# Fitting a minibinder to a PPC domain

The surface covered by this binder centers on one helix of the target, a PPC domain-containing protein from Euryarchaeota. The helix presents acidic and small side chains, and it is flanked by nonpolar residues near the target's N-terminus and by charged loops. The binder, 93 residues long, meets this surface with its N-terminal loop and its first and fourth helices.

Target sequence: MEFTTTEQGMVVLLEPGDEVLESLATVRDAADVTGGFFTGIGAVDRATLGHYDTDTEEYTEETFEGQFEVTAFSGNVGPDKIHAHIQLAKRDFSTIGGHCSGARVSGTFEILLVPSGTTLEHELDERTGLDVFDLSE

Starting binder sequence: GPDDYPNRSDKNARILGEHVIQRARDEGDPFYPLVAEFFRAVLRFAEAGGTSRELAEEALRAYERVAAAEGNRFARVAARTRRYVVRRYERSQ

The two are predicted to dock like this:
Amino acid sequence: MEFTTTEQGMVVLLEPGDEVLESLATVRDAADVTGGFFTGIGAVDRATLGHYDTDTEEYTEETFEGQFEVTAFSGNVGPDKIHAHIQLAKRDFSTIGGHCSGARVSGTFEILLVPSGTTLEHELDERTGLDVFDLSE
Amino acid sequence: GPDDYPNRSDKNARILGEHVIQRARDEGDPFYPLVAEFFRAVLRFAEAGGTSRELAEEALRAYERVAAAEGNRFARVAARTRRYVVRRYERSQ
Repeated sequence: MEFTTTEQGMVVLLEPGDEVLESLATVRDAADVTGGFFTGIGAVDRATLGHYDTDTEEYTEETFEGQFEVTAFSGNVGPDKIHAHIQLAKRDFSTIGGHCSGARVSGTFEILLVPSGTTLEHELDERTGLDVFDLSE
Repeated sequence: GPDDYPNRSDKNARILGEHVIQRARDEGDPFYPLVAEFFRAVLRFAEAGGTSRELAEEALRAYERVAAAEGNRFARVAARTRRYVVRRYERSQ
């Protein structure tokens, strides 16, 4: 994994075998980012997808193995949390997606991390049972 | 919860430690000697494959000195890196 700082944020290049979220957390901490958003593209051979049912407040996860093109990867960071969603295209071009709790790079993976310039903490929203940014100060 | 942090790999712990040491030095941080001591101990532990009890204990002793330094802006990243050392060593047993 390599990264560099630009005017717009950090550009991150991941290598085959890198864990996407662990690598992103490393860049966040190395660059002292305490709030921000990110987007990325690449290829993965393993990803763990999650789905949260807002009516029942149930969360389910499943790990998928294969060869996937990452057609969408985005989310946000706080000092102690990364919240990511991913979309995976399969060999037949059908897609699956969801909340992402892990992914392993198989080809390349590139990320732009855009710092907010302020600390953004995630806090539990009692209405939904989800952690969201606290913008109250 | 579903948003828990992933654990750092040995490679990522080394990359982080190198950047933190360099940043603390370049910015003239007043806690640089303590920060560098801790993260260098972590680098040695990770370079040895995360399996040495002696290197883990050395890193944890150095952490106690960093944690005692009030106002240290590296406190959050040091605490997270301490958790990496503990979890990585435990997993290797």

All structures here are models, and every verdict on binding comes from calculation rather than experiment. Each design is made from the current lead and compared with it, beginning with the starting binder.

## Design 1: P6H/K11Y/H19F

With P6H/K11Y/H19F, predicted binding is weaker. In the binder's first helix, Lys11 forms salt bridges with target Glu15 and Asp18, whereas the uncharged tyrosine hydrogen-bonds to the backbone of target Met1. Binder His6 loses proline's faint contact with target Glu22, and Phe19 lies against target Phe3 and Ala30, as histidine did.

The binder also shifts, and its Asp3 and Arg76 lose contacts with the target's Pro79–Lys81 loop. Removing the lysine's charge is a plausible cause, but the three substitutions are not separated here.

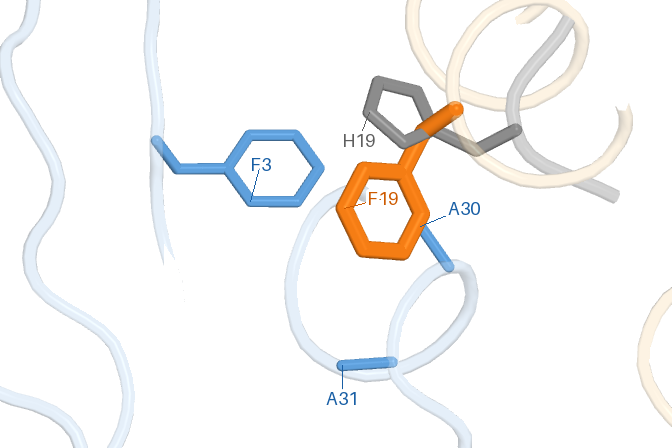
H19F is shown near target Phe3, Ala30 and Ala31, with the old side chain gray, the new one orange and target residues blue. Only one of the repeated predictions is pictured each time, with dashes for its possible hydrogen bonds; the text goes by what most predictions agree on, which may be fewer bonds.

## Design 2: H19F

H19F alone leaves predicted binding about the same. Either ring rests on target Phe3 and Ala30. Elsewhere, binder Leu16 gains contact with target Thr26, while binder Arg76 loses its salt bridge to target Glu121. The phenylalanine therefore seems unlikely to explain Design 1 by itself. The starting binder remains the lead.

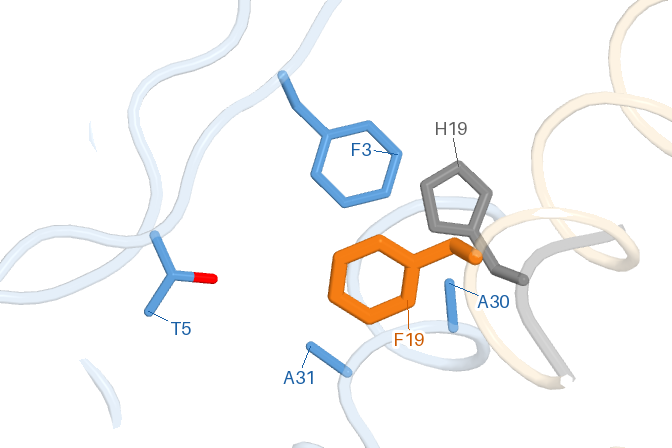
H19F is shown with target Phe3, Thr5, Ala30 and Ala31.

## Design 3: R80W

R80W is strongly disfavored by the calculation. Binder Arg80, in the fourth helix, forms salt bridges with target Asp29 and Asp80 and hydrogen-bonds to the backbone of target Pro79, despite the nearby positive charge of target Arg28. With tryptophan, the binder cannot be placed reliably. A rigid, neutral ring probably cannot replace a flexible cation between these carboxylates, and arginine stays.

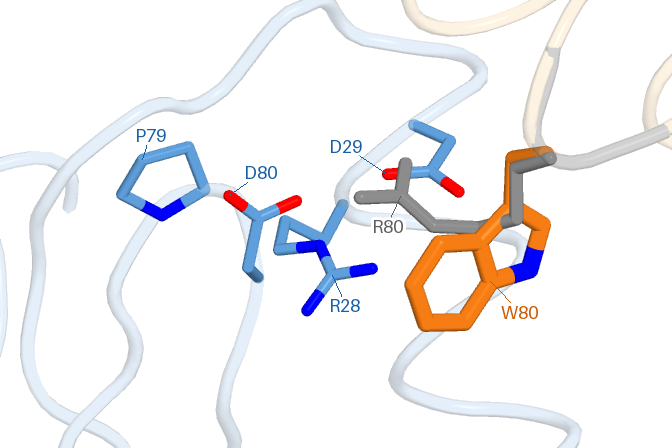
R80W is laid onto the earlier design's pose, beside target Arg28, Asp29, Pro79 and Asp80.

## Design 4: R8I/H19F/Y89F

R8I/H19F/Y89F is predicted to stabilize the complex. Binder Phe19 now reaches target Ala31 as well as Phe3 and Ala30. In the binder's N-terminal loop, Ile8 grazes target Glu22 and Thr26, where arginine grazed only Glu22. Binder position 89, in the fourth helix, has no lasting target contact with either ring.

Binder Ser9 and Asn12 gain hydrogen bonds to target Glu22, perhaps because the loop settles differently, while the contact from binder Leu16 to target Asp29 and the salt bridge to target Glu121 are lost. No single substitution can take the credit. All three carry forward in the new lead.

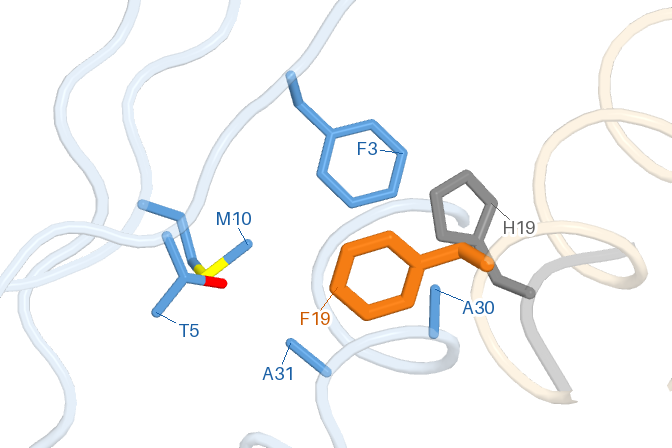
H19F is shown among target Phe3, Thr5, Met10, Ala30 and Ala31.

## Design 5: Y5F

Y5F has essentially no effect on predicted binding. Tyr5, in the binder's N-terminal loop, lies against target Ala25; phenylalanine instead brushes target Asp80, and binder Arg76 leaves target Pro79. Neither the hydroxyl nor these contacts appear essential. The lead keeps tyrosine.

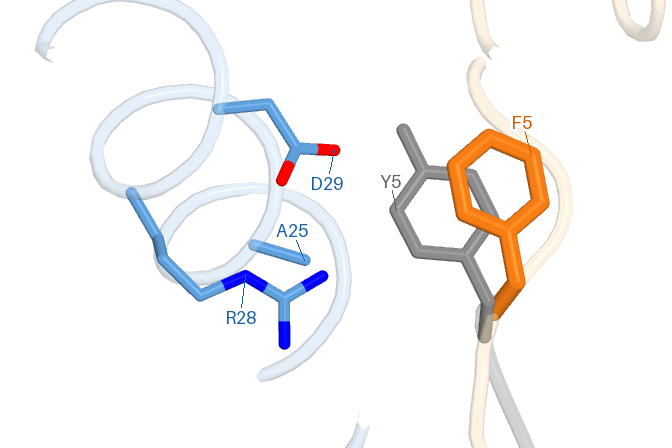
Y5F is shown near target Ala25, Arg28 and Asp29.

## Design 6: L16Q/V77I

L16Q/V77I is computed to be unfavorable. Leu16, in the binder's first helix, presses against Thr26 and Ala30 of the target helix. Glutamine keeps the Ala30 contact and hydrogen-bonds to the Thr26 backbone. In the binder's fourth helix, Ile77 contacts target Asp29 just as valine did.

The new hydrogen bond may not repay the cost of taking an amide out of water, or isoleucine may be too bulky. Neither substitution is retained.

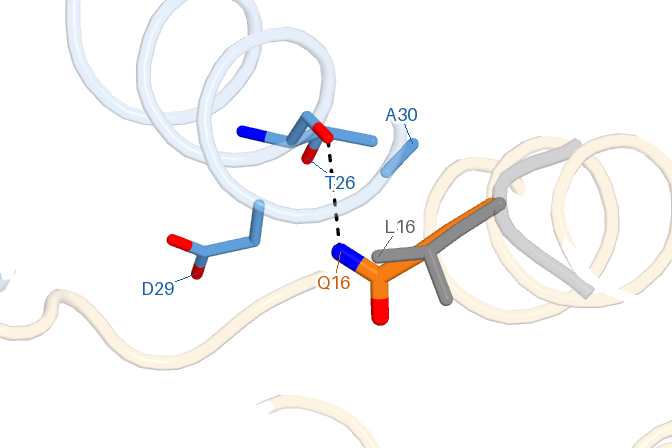
L16Q is shown facing target Thr26, Asp29 and Ala30.

## Design 7: L16G

Predicted binding is stronger with L16G. Leucine's packing against target Thr26 and Ala30 dwindles to a glancing contact, and glycine usually makes a helix less stable, so added contact cannot explain the result. One inference is that a large side chain crowds the target helix here, and removing it lets the neighbors sit more comfortably. This design becomes the current lead.

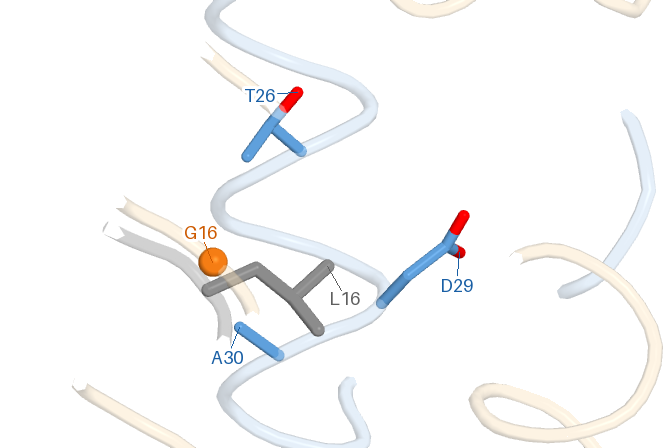
L16G is shown opposite target Thr26, Asp29 and Ala30.

## Design 8: N12W/R23N/V77L

N12W/R23N/V77L is predicted to destabilize the complex severely. In the lead, binder Asn12 hydrogen-bonds to target Glu22 and Ser23 and lies against Thr26. Binder Arg23, farther along the first helix, contacts target Ala31 and hydrogen-bonds to its backbone, while binder Val77 rests on target Asp29.

The variant yields no trustworthy model of the complex. Tryptophan may overfill a compact polar site, and asparagine may fall short of arginine's reach, but the loss cannot be assigned to one change. The lead stands.

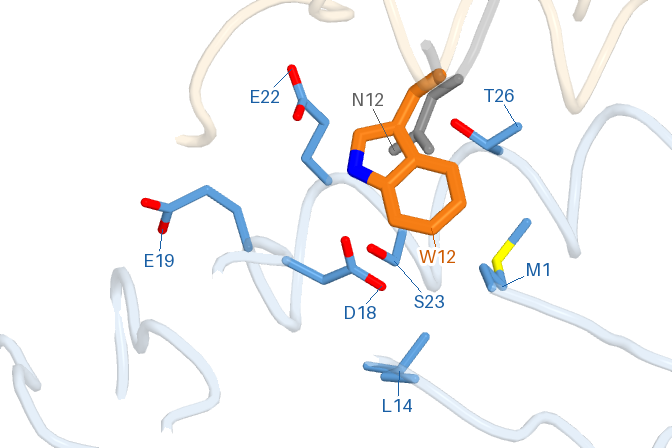
N12W is shown with target Met1, Leu14, Asp18, Glu19, Glu22, Ser23 and Thr26.

## Design 9: R65K

The calculation is indifferent to R65K. Neither side chain engages the target from this position in the binder's third helix, and the positive charge is conserved. Arginine is kept.

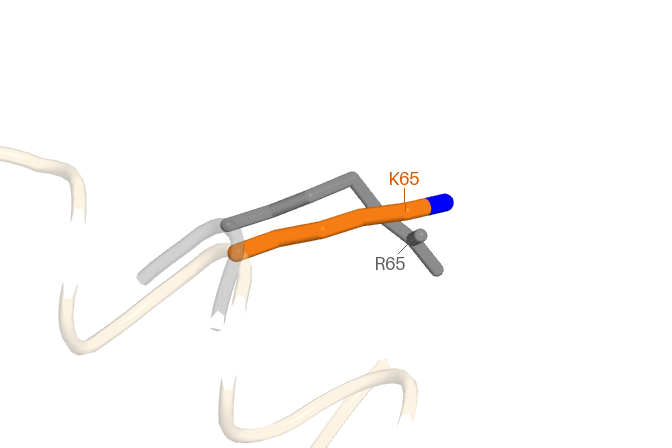
R65K is shown with no target residue close enough to draw.

## Design 10: F19W

F19W is disfavored by the calculation. Binder Phe19 sits against target Phe3, Ala30 and Ala31. Tryptophan keeps Phe3 and Ala30 but exchanges Ala31 for target Thr4. The larger ring seems to fit less well against the end of the target helix, so phenylalanine remains.

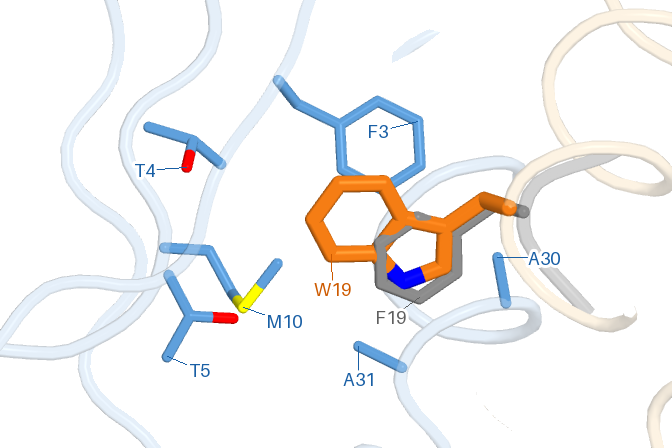
F19W is shown among target Phe3, Thr4, Thr5, Met10, Ala30 and Ala31.

## Design 11: F19H

Reverting with F19H makes predicted binding weaker. Histidine contacts target Phe3 and Ala30 but misses Ala31, and binder Ile15 loses its contact with target Phe3. A smaller, more polar ring probably fills this nonpolar patch less well.

The opposite exchange was neutral in Design 2, where phenylalanine did not pack against Ala31. Its value thus appears to depend on the surrounding binder sequence. The lead keeps Phe19.

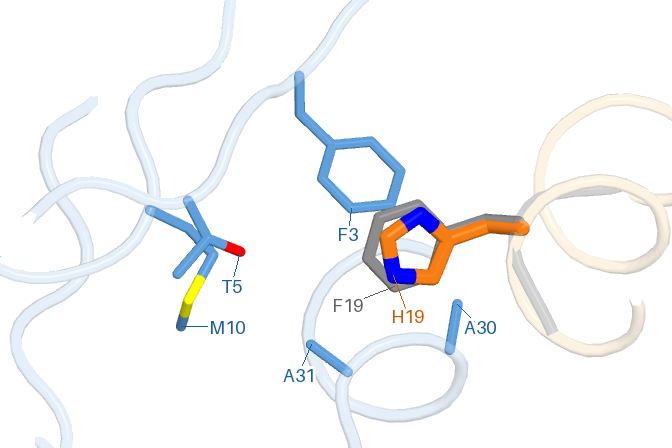
F19H is shown with target Phe3, Thr5, Met10, Ala30 and Ala31.

## Design 12: R76K

With R76K, predicted binding is about unchanged. Arg76, in the binder's fourth helix, leans on target Pro79, whereas lysine forms a salt bridge with target Asp80. Either long cation seems to suit this loop, and the substitution is not adopted.

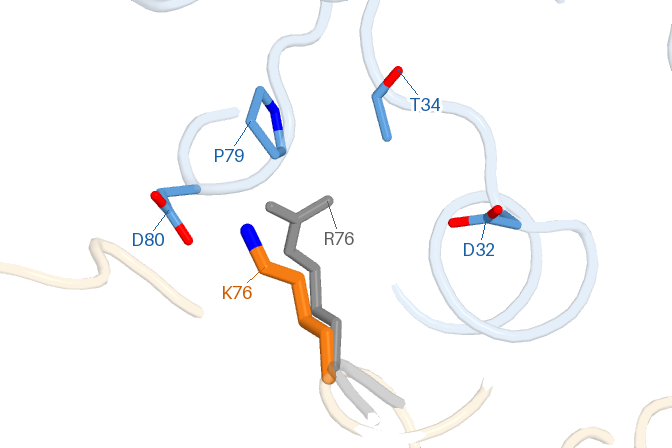
R76K is shown near target Asp32, Thr34, Pro79 and Asp80.

## Design 13: G17A/L43I

G17A/L43I is computed to be favorable. Binder positions 17 and 43, in the first and second helices, make no sustained target contact before or after, so the interface contacts do not explain the gain. Alanine may steady the helix next to binder Gly16, and isoleucine may adjust the binder's internal packing. Both pass into the new lead.

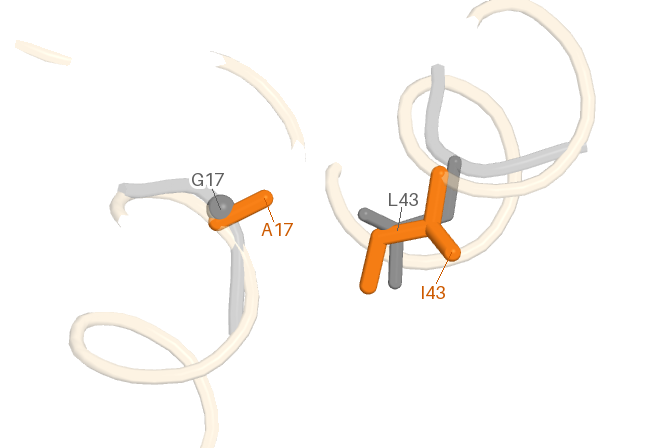
G17A and L43I are shown with no target residue near enough to draw.

## Design 14: R65K

R65K, tested in the updated lead, is again neutral in the calculation. Binder position 65 still lies away from the target with either side chain, and the lead is unchanged.

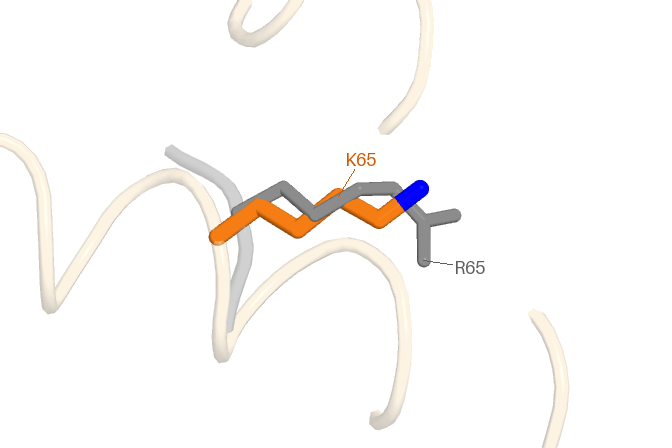
R65K is shown without target residues, since none lies close by.

## Design 15: D4T/R23E

D4T/R23E is predicted to destabilize the complex. Asp4, in the binder's N-terminal loop, lies against target Lys81; threonine only skims target Asp80. Binder Arg23 contacts target Ala31 and, in this lead, hydrogen-bonds to the Ala30 backbone. Glutamate does neither, and a new contact between binder Arg76 and target Thr34 does not compensate.

The end of the target helix exposes carbonyl oxygens, which should suit arginine better than a carboxylate. Losing the negative charge beside target Lys81 could also matter. Both substitutions are dropped.

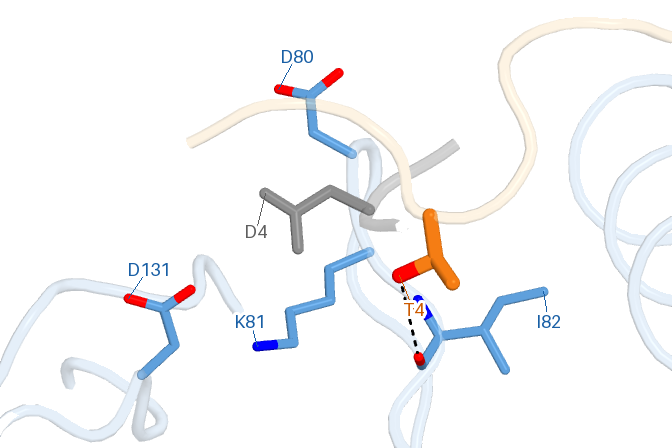
D4T is shown near target Asp80, Lys81, Ile82 and Asp131.

## Design 16: G16L

G16L gives weaker predicted binding. Leucine restores packing against target Thr26 and Ala30, which glycine only brushes, yet the design fares worse. This agrees with Design 7 and supports the inference that bulk at binder position 16 crowds the target helix. Glycine stays.

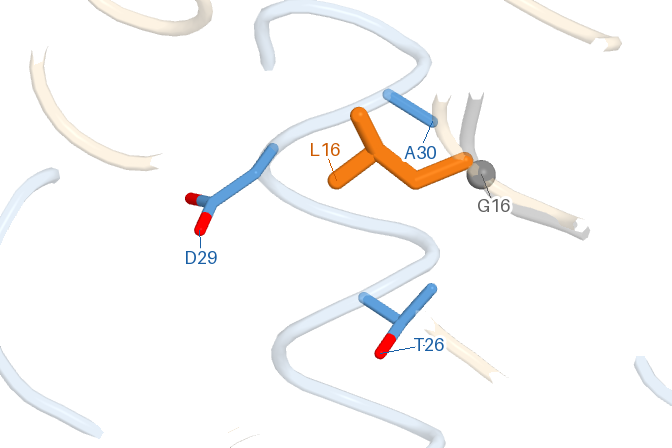
G16L is shown facing target Thr26, Asp29 and Ala30.

## What this target wants from a binder

The best design overall is Design 13, carrying R8I/L16G/G17A/H19F/L43I/Y89F. Its predicted binding is far stronger than that of the starting binder, and its interface is modeled with confidence.

Final binder sequence: GPDDYPNISDKNARIGAEFVIQRARDEGDPFYPLVAEFFRAVIRFAEAGGTSRELAEEALRAYERVAAAEGNRFARVAARTRRYVVRRFERSQ

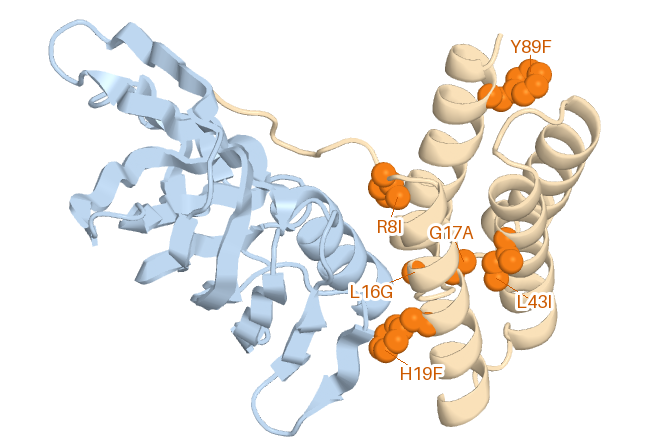
The final complex is shown with the target pale blue, the binder pale orange and the side chains that differ from the start as orange spheres.

The predictions favor a medium-sized nonpolar ring at binder position 19, where phenylalanine meets target Phe3, Met10, Ala30 and Ala31, flanked by binder Ile15 and Val20. They favor glycine over leucine at binder position 16, opposite target Thr26 and Ala30. They also favor arginine at binder position 80, between target Asp29 and Asp80, while binder position 76 accepts arginine or lysine.

The favored model holds further polar contacts, although none was tested alone. Binder Ser9 and Asn12 hydrogen-bond to target Glu22, binder Lys11 pairs with target Glu15 and Asp18, and binder Arg23 caps the target helix. Binder Asp4 lies beside target Lys81, and binder Val77 rests on target Asp29.

The calculations argue against tryptophan at binder positions 19 and 80, and against histidine at 19 once phenylalanine is well seated. More tentatively, they discourage removing the charge at binder position 11, adding bulk at 12, or replacing the arginine at 23.